Biochemist: The target is a Peptidase M15A C-terminal domain-containing protein from Prevotellaceae.

Its sequence is: MKNTHQAATAVAATYYDSVPNRRLSAHFSLREFVMSAAAVRHNLPNLPDADMERRLKALCDNVLEPLRRRFGRILITSGYRSPKVNALVGGVPTSQHVRGEAADLFIPSNEVGERMFAYIQANLPFDQLIFERNRKSGTRWLHVSYCEDRKCRHQAFRLEF

The starting minibinder is: MNKEKRQDVIDALGNLVDKEKEKEGLSDEQANRIFTAFLAILWPGLFKEEPSAETKAEAEKVIAEVEANPKEKAILERLLREARE

Predicted complex (target, then binder):
């Protein structure tokens, strides 16, 4: 019996070979949403199905592309999480990242983050929009989700701790 | 708590608020005031890390706005009872 390390390595290699770098929208590709440090570290596939990919495209078309037109390049720090990857990072099974409905965005400064938050809240459709900041670590991120197959909740929340 | 767990708890609590929004016919603005107040009141019981003084001050302002509106206050009280069960 081959050890589990070799099997996990083969799965990781298959994952990267099977992820086409195709466009979801004018400026966003599938690869930007499926790259995961947890998936690489644990040799797990992180591939959306067709429905999840369609939802990622809807998020791009309705939220991220308009946001990019206003603010310039948008960097995804977390996008799709397969159920196994989601469990490893402590997410619940119903996470919008598991559904392909959510992305966490890199925020270069508190000022930019506040402007992006306000712009999305006032001008774009979204399901949840959360701007989080940690004063001690200096980390910050913007979580945004979009529902293509149901009514969006349009819920927004700011948090600094 | 890591950010993924926090986001998922906020999502779950958001579903409770959305049910009330739909039932009561609330505007996005009304529902977000209630959502902000709801999360702020529950925060100490759910998460160990304290929000900043600025975040607390803004939350207290929103709580006062919700409590000044009898319909919004009643909805918030119902949500708090449901979440504690």
């Amino acid at each position: 019996m081959k050890n589990t390390h070799q099997a996990a390595t083969a799965v990781a290699a298959t994952y990267y070979d099977s992820v086409p770098n195709r466009r979801l929208s004018a400026h966003f590709s599938l690869r930007e949403f499926v790259m995961s440090a947890a998936a690489v570290r644990h040799n797990l596939p992180n591939l959306p199905d067709a429905d999840m990919e369609r939802r990622l495209k809807a998020l791009c078309d309705n939220v991220l592309e308009p946001l990019r037109r206003r603010f310039g390049r948008i960097l995804i720090t977390s996008g799709y999480r397969s159920p196994k990857v989601n469990a490893l990072v402590g997410g619940v099974p119903t996470s919008q990242h598991v559904r392909g409905e959510a992305a966490d965005l890199f925020i270069p400064s508190n000022e930019v983050g506040e402007r992006m938050f306000a712009y999305i809240q006032a001008n774009l459709p979204f399901d949840q929009l959360i701007f989080e900041r940690n004063r001690k670590s200096g980390t910050r991120w913007l979580h945004v989700s979009y529902c293509e197959d149901r009514k969006c909740r349009h819920q927004a929340f700011r948090l600094e701790f | 708590m890591n950010k993924e767990k926090r986001q998922d708890v906020i999502d779950a609590l958001g579903n409770l608020v959305d049910k009330e929004k739909e039932k009561e016919g609330l505007s996005d603005e009304q529902a977000n005031r209630i959502f902000t107040a709801f999360l702020a009141i529950l925060w100490p019981g759910l998460f160990k890390e304290e929000p900043s003084a600025e975040t607390k001050a803004e939350a207290e302002k929103v709580i006062a706005e919700v409590e000044a509106n009898p319909k919004e206050k009643a909805i918030l009280e119902r949500l708090l009872r449901e979440a504690r069960e």

Structural biologist: Every structure and binding outcome we discuss is a computational prediction, not a measurement.

Biochemist: What does D11Y do, in the binder's first helix?

Structural biologist: That candidate is predicted to bind worse than the starting design, which remains our template. Aspartate forms a salt bridge with target R153. Tyrosine keeps a backbone hydrogen bond to that arginine, rests against it and target Q96 and Q128, and hydrogen-bonds to target R150. These additions apparently cannot make up for the lost charge pair.

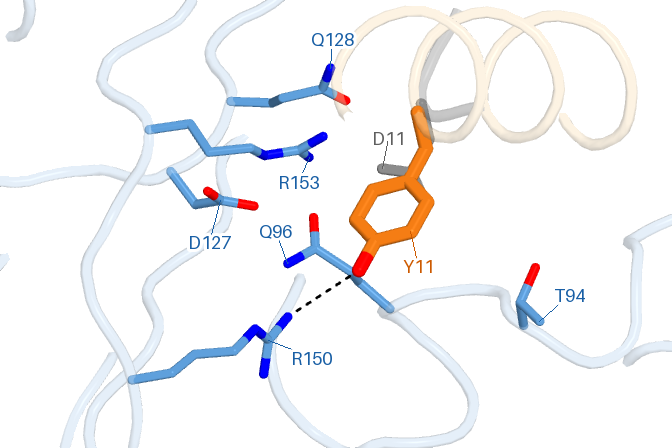
Binder mutation D11Y, with the old side chain in gray, the new one in orange, and target residues including Q96, Q128, R150 and R153 in blue. Each close-up shows one of several predicted models, with close polar atoms joined by dashes; the description keeps to bonds found in a majority of the models.

Biochemist: How about F35L, in the second helix?

Structural biologist: Predicted binding is essentially unchanged. Phenylalanine lies against target Q155, while leucine touches both Q155 and F157. Elsewhere, binder Q7, I10 and E22 gain contacts with target D104, F157 and K151, respectively. A smaller hydrophobic side chain seems adequate in this setting, but the template keeps F35.

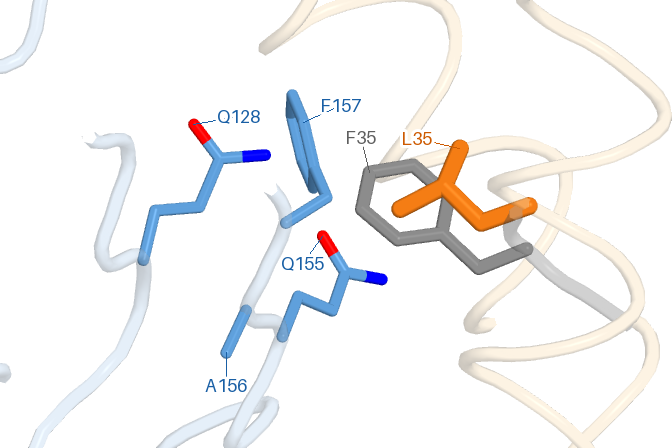
Binder mutation F35L beside target Q155, A156 and F157.

Biochemist: And T55D, in the third helix?

Structural biologist: It is predicted to bind about as well as the template, so it is not adopted. Both residues hydrogen-bond to the backbone of target E160, and aspartate adds salt bridges with target R133 and R158. The cost of pulling water away from those charges may cancel their attraction.

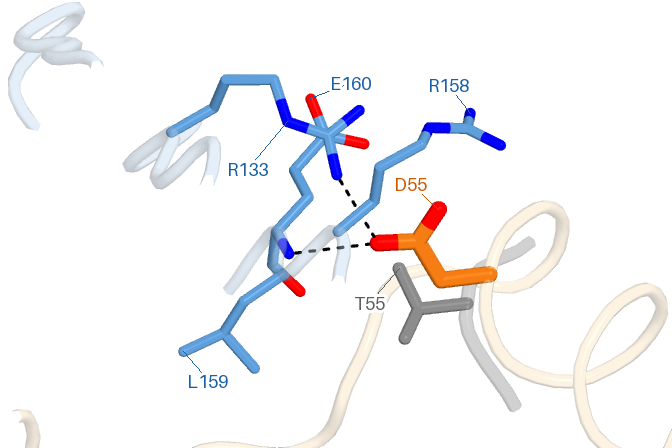
Binder mutation T55D with target R133, R158 and E160.

Biochemist: What if K21E reverses a charge in the first helix?

Structural biologist: That is predicted to diminish binding. Lysine donates a hydrogen bond to the backbone of target R153, whereas glutamate only grazes that residue. An acid near an arginine may sound attractive, but glutamate cannot donate the same bond and forms no salt bridge here. The template keeps K21.

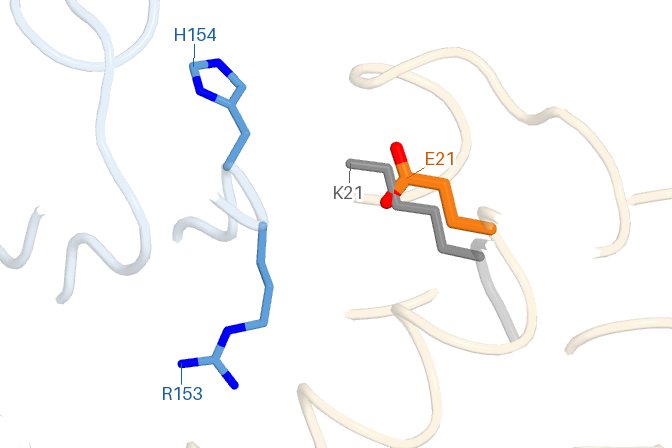
Binder mutation K21E near target R153 and H154.

Biochemist: G14A adds a methyl group to the same helix. How does it fare?

Structural biologist: It is predicted to bind far worse. Binder G14 hydrogen-bonds through its backbone to target Q155, and with alanine the binder cannot be placed reliably on the target. My inference is that the helix approaches too closely here to leave room for a methyl group.

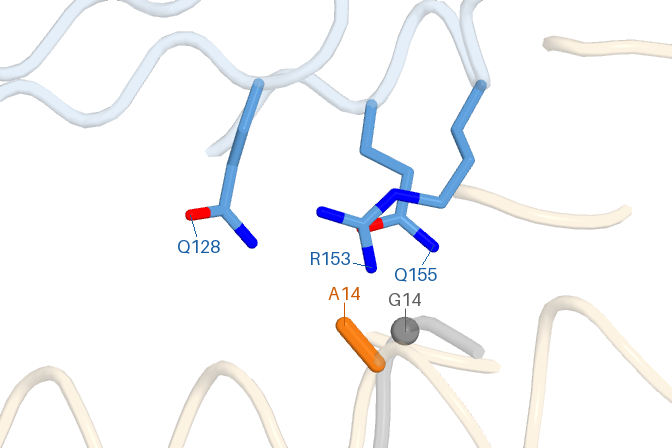
Binder mutation G14A with target Q128, R153 and Q155.

Biochemist: What about R6W, near the beginning of that helix?

Structural biologist: Predicted binding is sharply reduced. Arginine lies against target E132 and F161 and forms a salt bridge with E132. Tryptophan offers a broad surface but lacks the charge and flexibility, which may be the problem. The resulting complex is too uncertain to say what its ring touches.

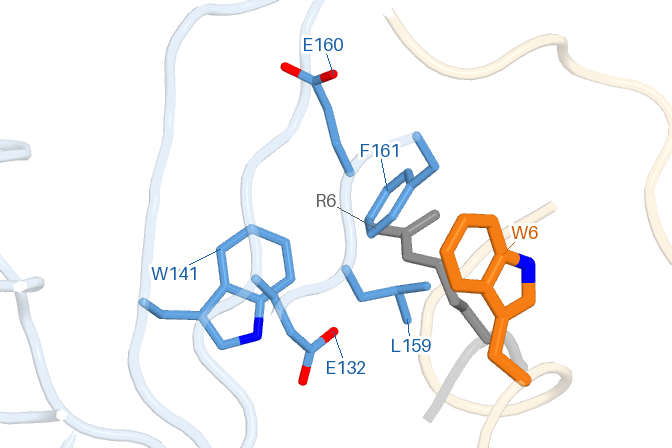
Binder mutation R6W among target E132, W141, L159 and F161.

Biochemist: And N32Y, in the second helix?

Structural biologist: This is predicted to destabilize the complex severely. The asparagine amide hydrogen-bonds to the backbone of target H154 and A156. No dependable arrangement emerges with tyrosine, so I can only suggest that a bulky, rigid ring is a poor substitute for an amide so close to the target's main chain.

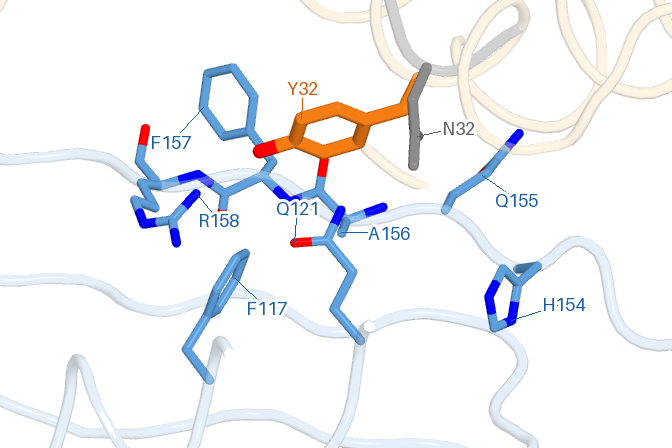
Binder mutation N32Y, laid onto the earlier design's pose, with target H154, Q155 and A156.

Biochemist: Back at binder position 11, what does D11A do?

Structural biologist: The candidate is predicted to bind much worse, and its placement is unresolved. Alanine cannot form the salt bridge with target R153, and it has little of the surface that tyrosine offers in exchange. That could explain why it fares more poorly still. The template keeps aspartate.

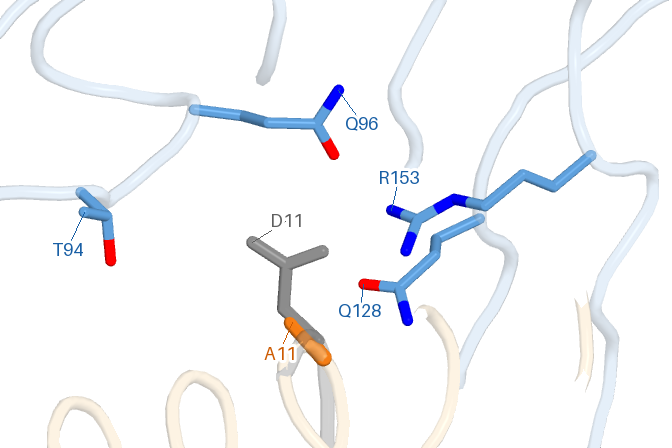
Binder mutation D11A with target Q96, Q128 and R153.

Biochemist: What happens with D8Y, one helical turn earlier?

Structural biologist: Predicted binding is reduced. Aspartate touches target V92 and hydrogen-bonds to its backbone, while tyrosine preserves only the packing. Binder N2 and E4 also lose their contacts with target V89, although E4 picks up target G90 and G91. A short hydrogen-bond acceptor seems to suit this target loop better than a ring.

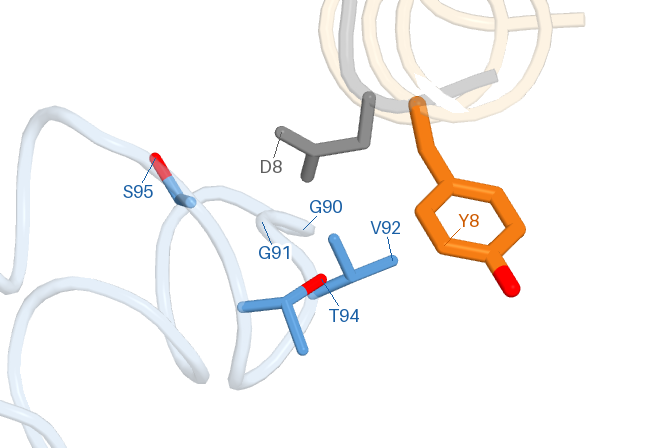
Binder mutation D8Y beside target G90, G91 and V92.

Biochemist: How does N15H, also in the first helix, compare with the template?

Structural biologist: It is predicted to bind worse. Asparagine hydrogen-bonds to target R153, whereas histidine simply leans on it, and binder I10 loses contact with target I130. Histidine can form hydrogen bonds too, but its ring probably cannot reproduce the amide's geometry here.

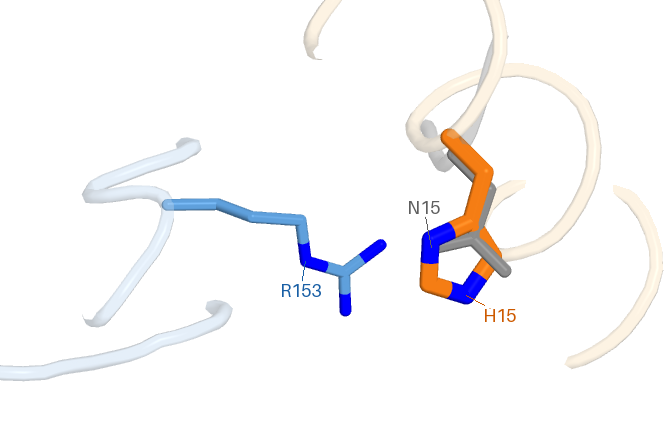
Binder mutation N15H next to target R153.

Biochemist: Suppose F35Y adds a hydroxyl to the ring in the second helix?

Structural biologist: That is predicted to diminish binding. Either ring sits against target Q155, so the local contact does not explain it. Farther away, binder E4 gains contact with target R81, but binder I10 parts from target I130, and binder D11 comes near the similarly charged target D127. The hydroxyl may alter how the whole binder sits.

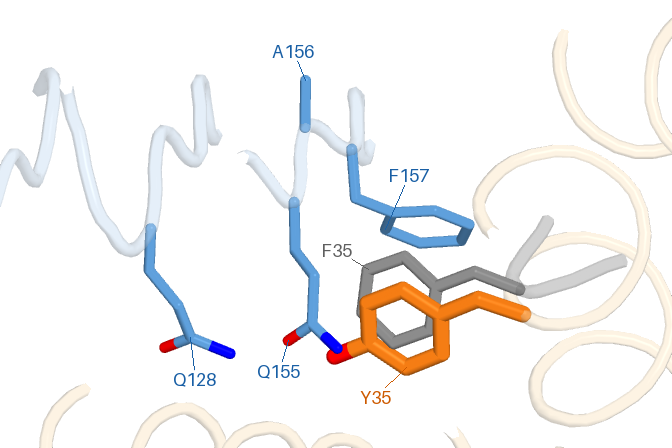
Binder mutation F35Y with target Q128, Q155 and F157.

Biochemist: What does T55M do in the third helix?

Structural biologist: Predicted binding stays about the same, so the starting design is still the template. Methionine trades threonine's hydrogen bond to the backbone of target E160 for packing against target L159 and E160. Binder I10 and F35 gain hydrophobic contacts as well. With aspartate also making little difference, this position appears tolerant.

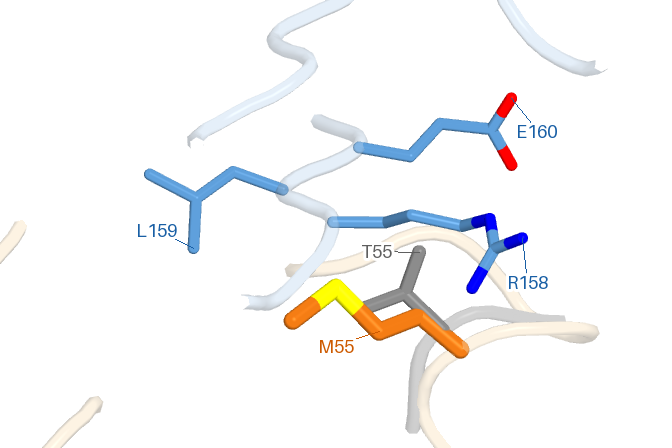
Binder mutation T55M beside target R158, L159 and E160.

Biochemist: And N32Q, which lengthens that side chain in the second helix?

Structural biologist: It is predicted to boost binding greatly, and this candidate becomes the template. Where asparagine bonds to the backbone of target H154 and A156, glutamine bonds to the A156 backbone and also nestles against that residue. Binder W43 gains contact with target F157, while binder K21 and D28 let go of target R153 and H154. Unlike tyrosine, glutamine retains the amide, and its extra reach may let the helix settle more comfortably.

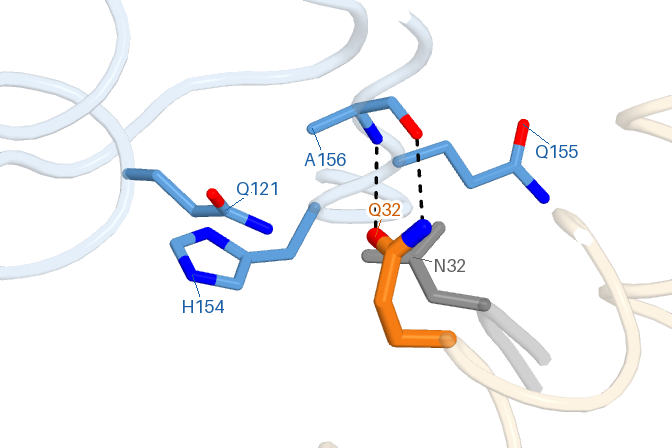
Binder mutation N32Q with target H154, Q155 and A156.

Biochemist: On that template, what is the effect of E54W, in the third helix?

Structural biologist: Predicted binding is greatly reduced, so E54 stays. Glutamate sits near the negative charge of target E160, and tryptophan replaces that apparent repulsion with packing against target R158 and E160. Those contacts do not account for the loss. Possibly an acid suits a neighborhood that also holds several target arginines.

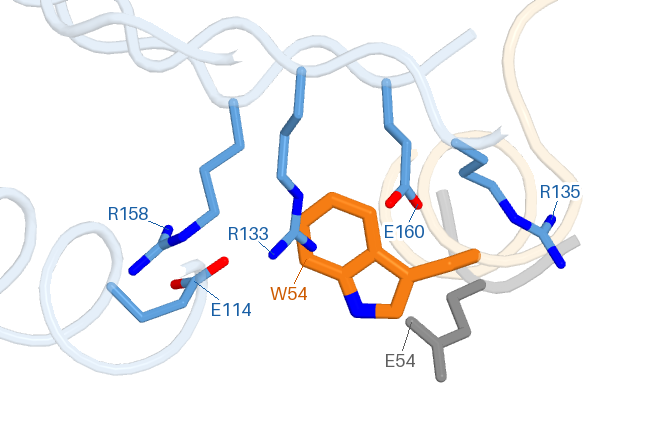
Binder mutation E54W among target R133, R135, R158 and E160.

Biochemist: What does F35L do now that the binder carries Q32?

Structural biologist: Here it is predicted to bind far worse. Phenylalanine now rests on target Q155 and A156, while leucine touches Q155 and F157. Binder E4 and Q7 gain contacts, but binder D8, I10 and D11 lose hydrogen bonds to target V92, Q128 and R153, respectively. The fit with Q32 seems to depend on the phenyl ring, so a mutation tolerated in one template can be costly in another.

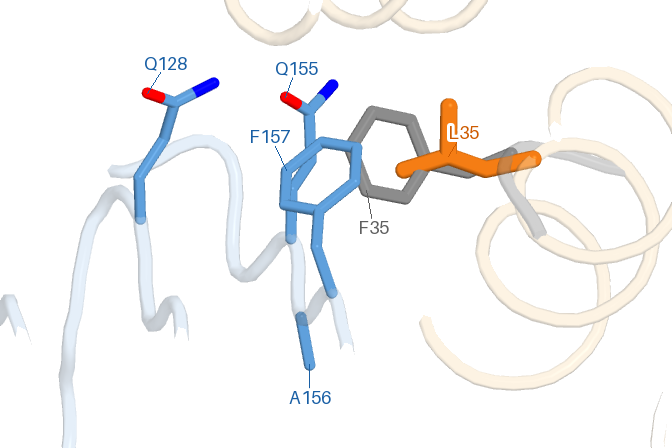
Binder mutation F35L with target Q128, Q155, A156 and F157.

Biochemist: How about K5R, early in the first helix?

Structural biologist: Predicted binding is improved, and R5 joins Q32 in the template. Lysine just brushes target G90, and arginine makes similarly faint contact with target G90 and V92. The positive charge is conserved and no firm interaction appears, so the contacts leave this gain unexplained.

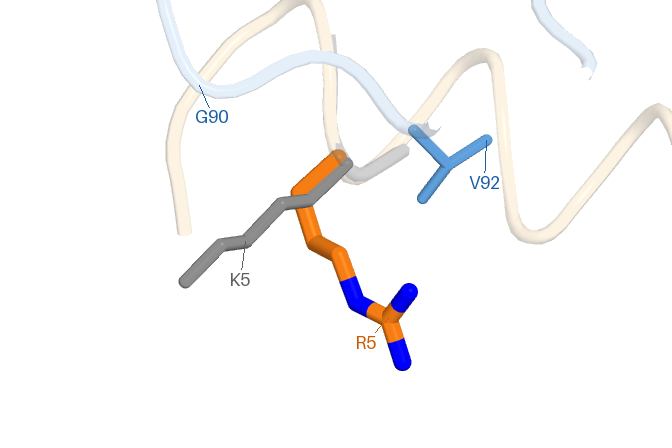
Binder mutation K5R near target G90 and V92.

Biochemist: With both of those in place, how does D11Y fare?

Structural biologist: It is again predicted to destabilize the complex, and D11 stays. Tyrosine lies against target Q96, Q128 and R153 and hydrogen-bonds to target R150, at the expense of the R153 salt bridge. Binder E4 gains a salt bridge with target R81, while binder I10 loses its backbone bond to target Q128. The apparent preference for aspartate holds in both templates.

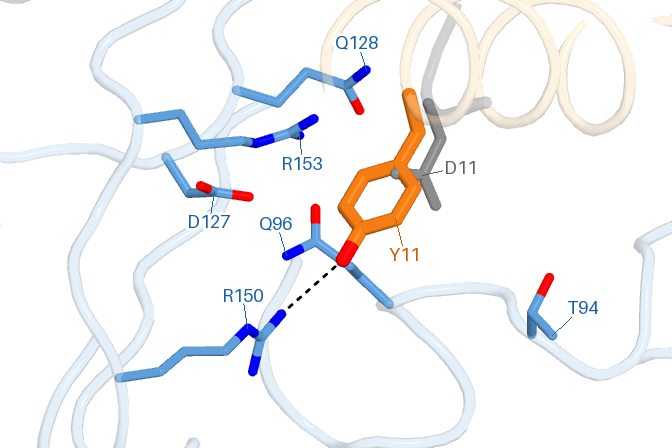
Binder mutation D11Y among target Q96, Q128, R150 and R153.

Biochemist: What about K48G, in the loop between the binder's second and third helices?

Structural biologist: That is predicted to stabilize the complex, and it is carried forward. Neither lysine nor glycine makes a lasting contact with the target, so any explanation is indirect. Glycine allows backbone angles that other residues disfavor, which might help the loop position its neighbors.

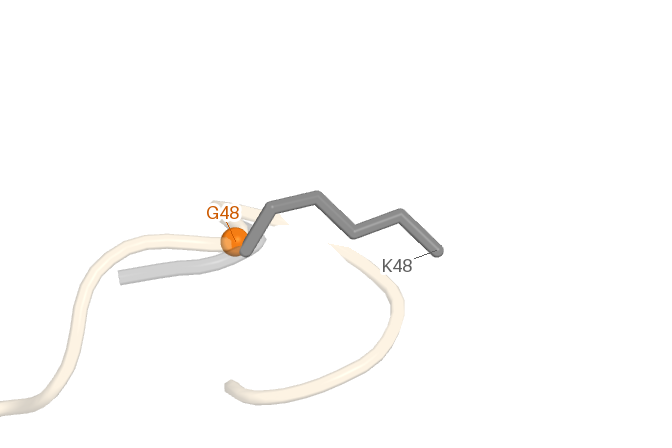
Binder mutation K48G, with no target residue close enough to be drawn.

Biochemist: Which candidate is best overall?

Structural biologist: The one combining K5R, N32Q and K48G. It is predicted to bind far better than the starting design, and its interface is modelled with confidence.

Its sequence is: MNKERRQDVIDALGNLVDKEKEKEGLSDEQAQRIFTAFLAILWPGLFGEEPSAETKAEAEKVIAEVEANPKEKAILERLLREARE

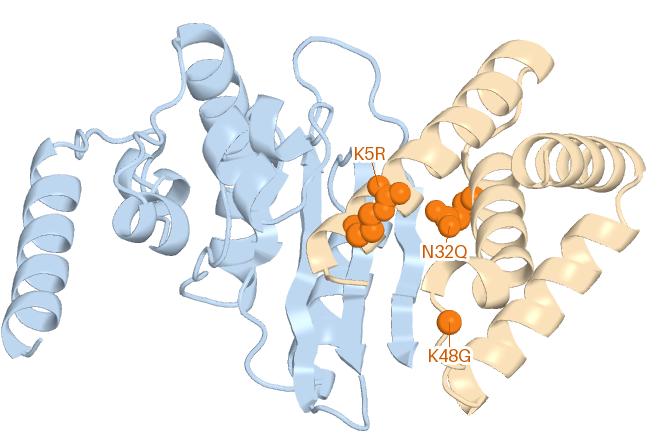
The whole final complex, with the target in pale blue, the binder in pale orange, and the side chains that differ from the start as orange spheres.

Biochemist: So what does this target want from a binder?

Structural biologist: Along the binder's first helix, the predictions favor well-matched polar groups: arginine at position 6 for target E132, aspartate at 8 for the backbone of target V92, and aspartate at 11 with asparagine at 15 for target R153. They also favor glycine at 14, against target Q155.

In the second helix, they favor glutamine at 32 to reach the backbone of target A156, together with phenylalanine at 35. Binder L39, W43 and F47 cover the hydrophobic stretch formed by target F157, L159 and F161, although no mutation tests them. Arginine at binder position 5 and glycine at 48 help predicted binding without firm contacts, glutamate is preferred over tryptophan at 54, and position 55 accepts varied chemistry, at least in the starting design.

The predictions argue against enlarging binder G14, removing the charge of D11, or shrinking F35 once Q32 is present. Above all, they disfavor replacing the binder's polar interface residues with aromatic rings, even when the ring touches more of the target.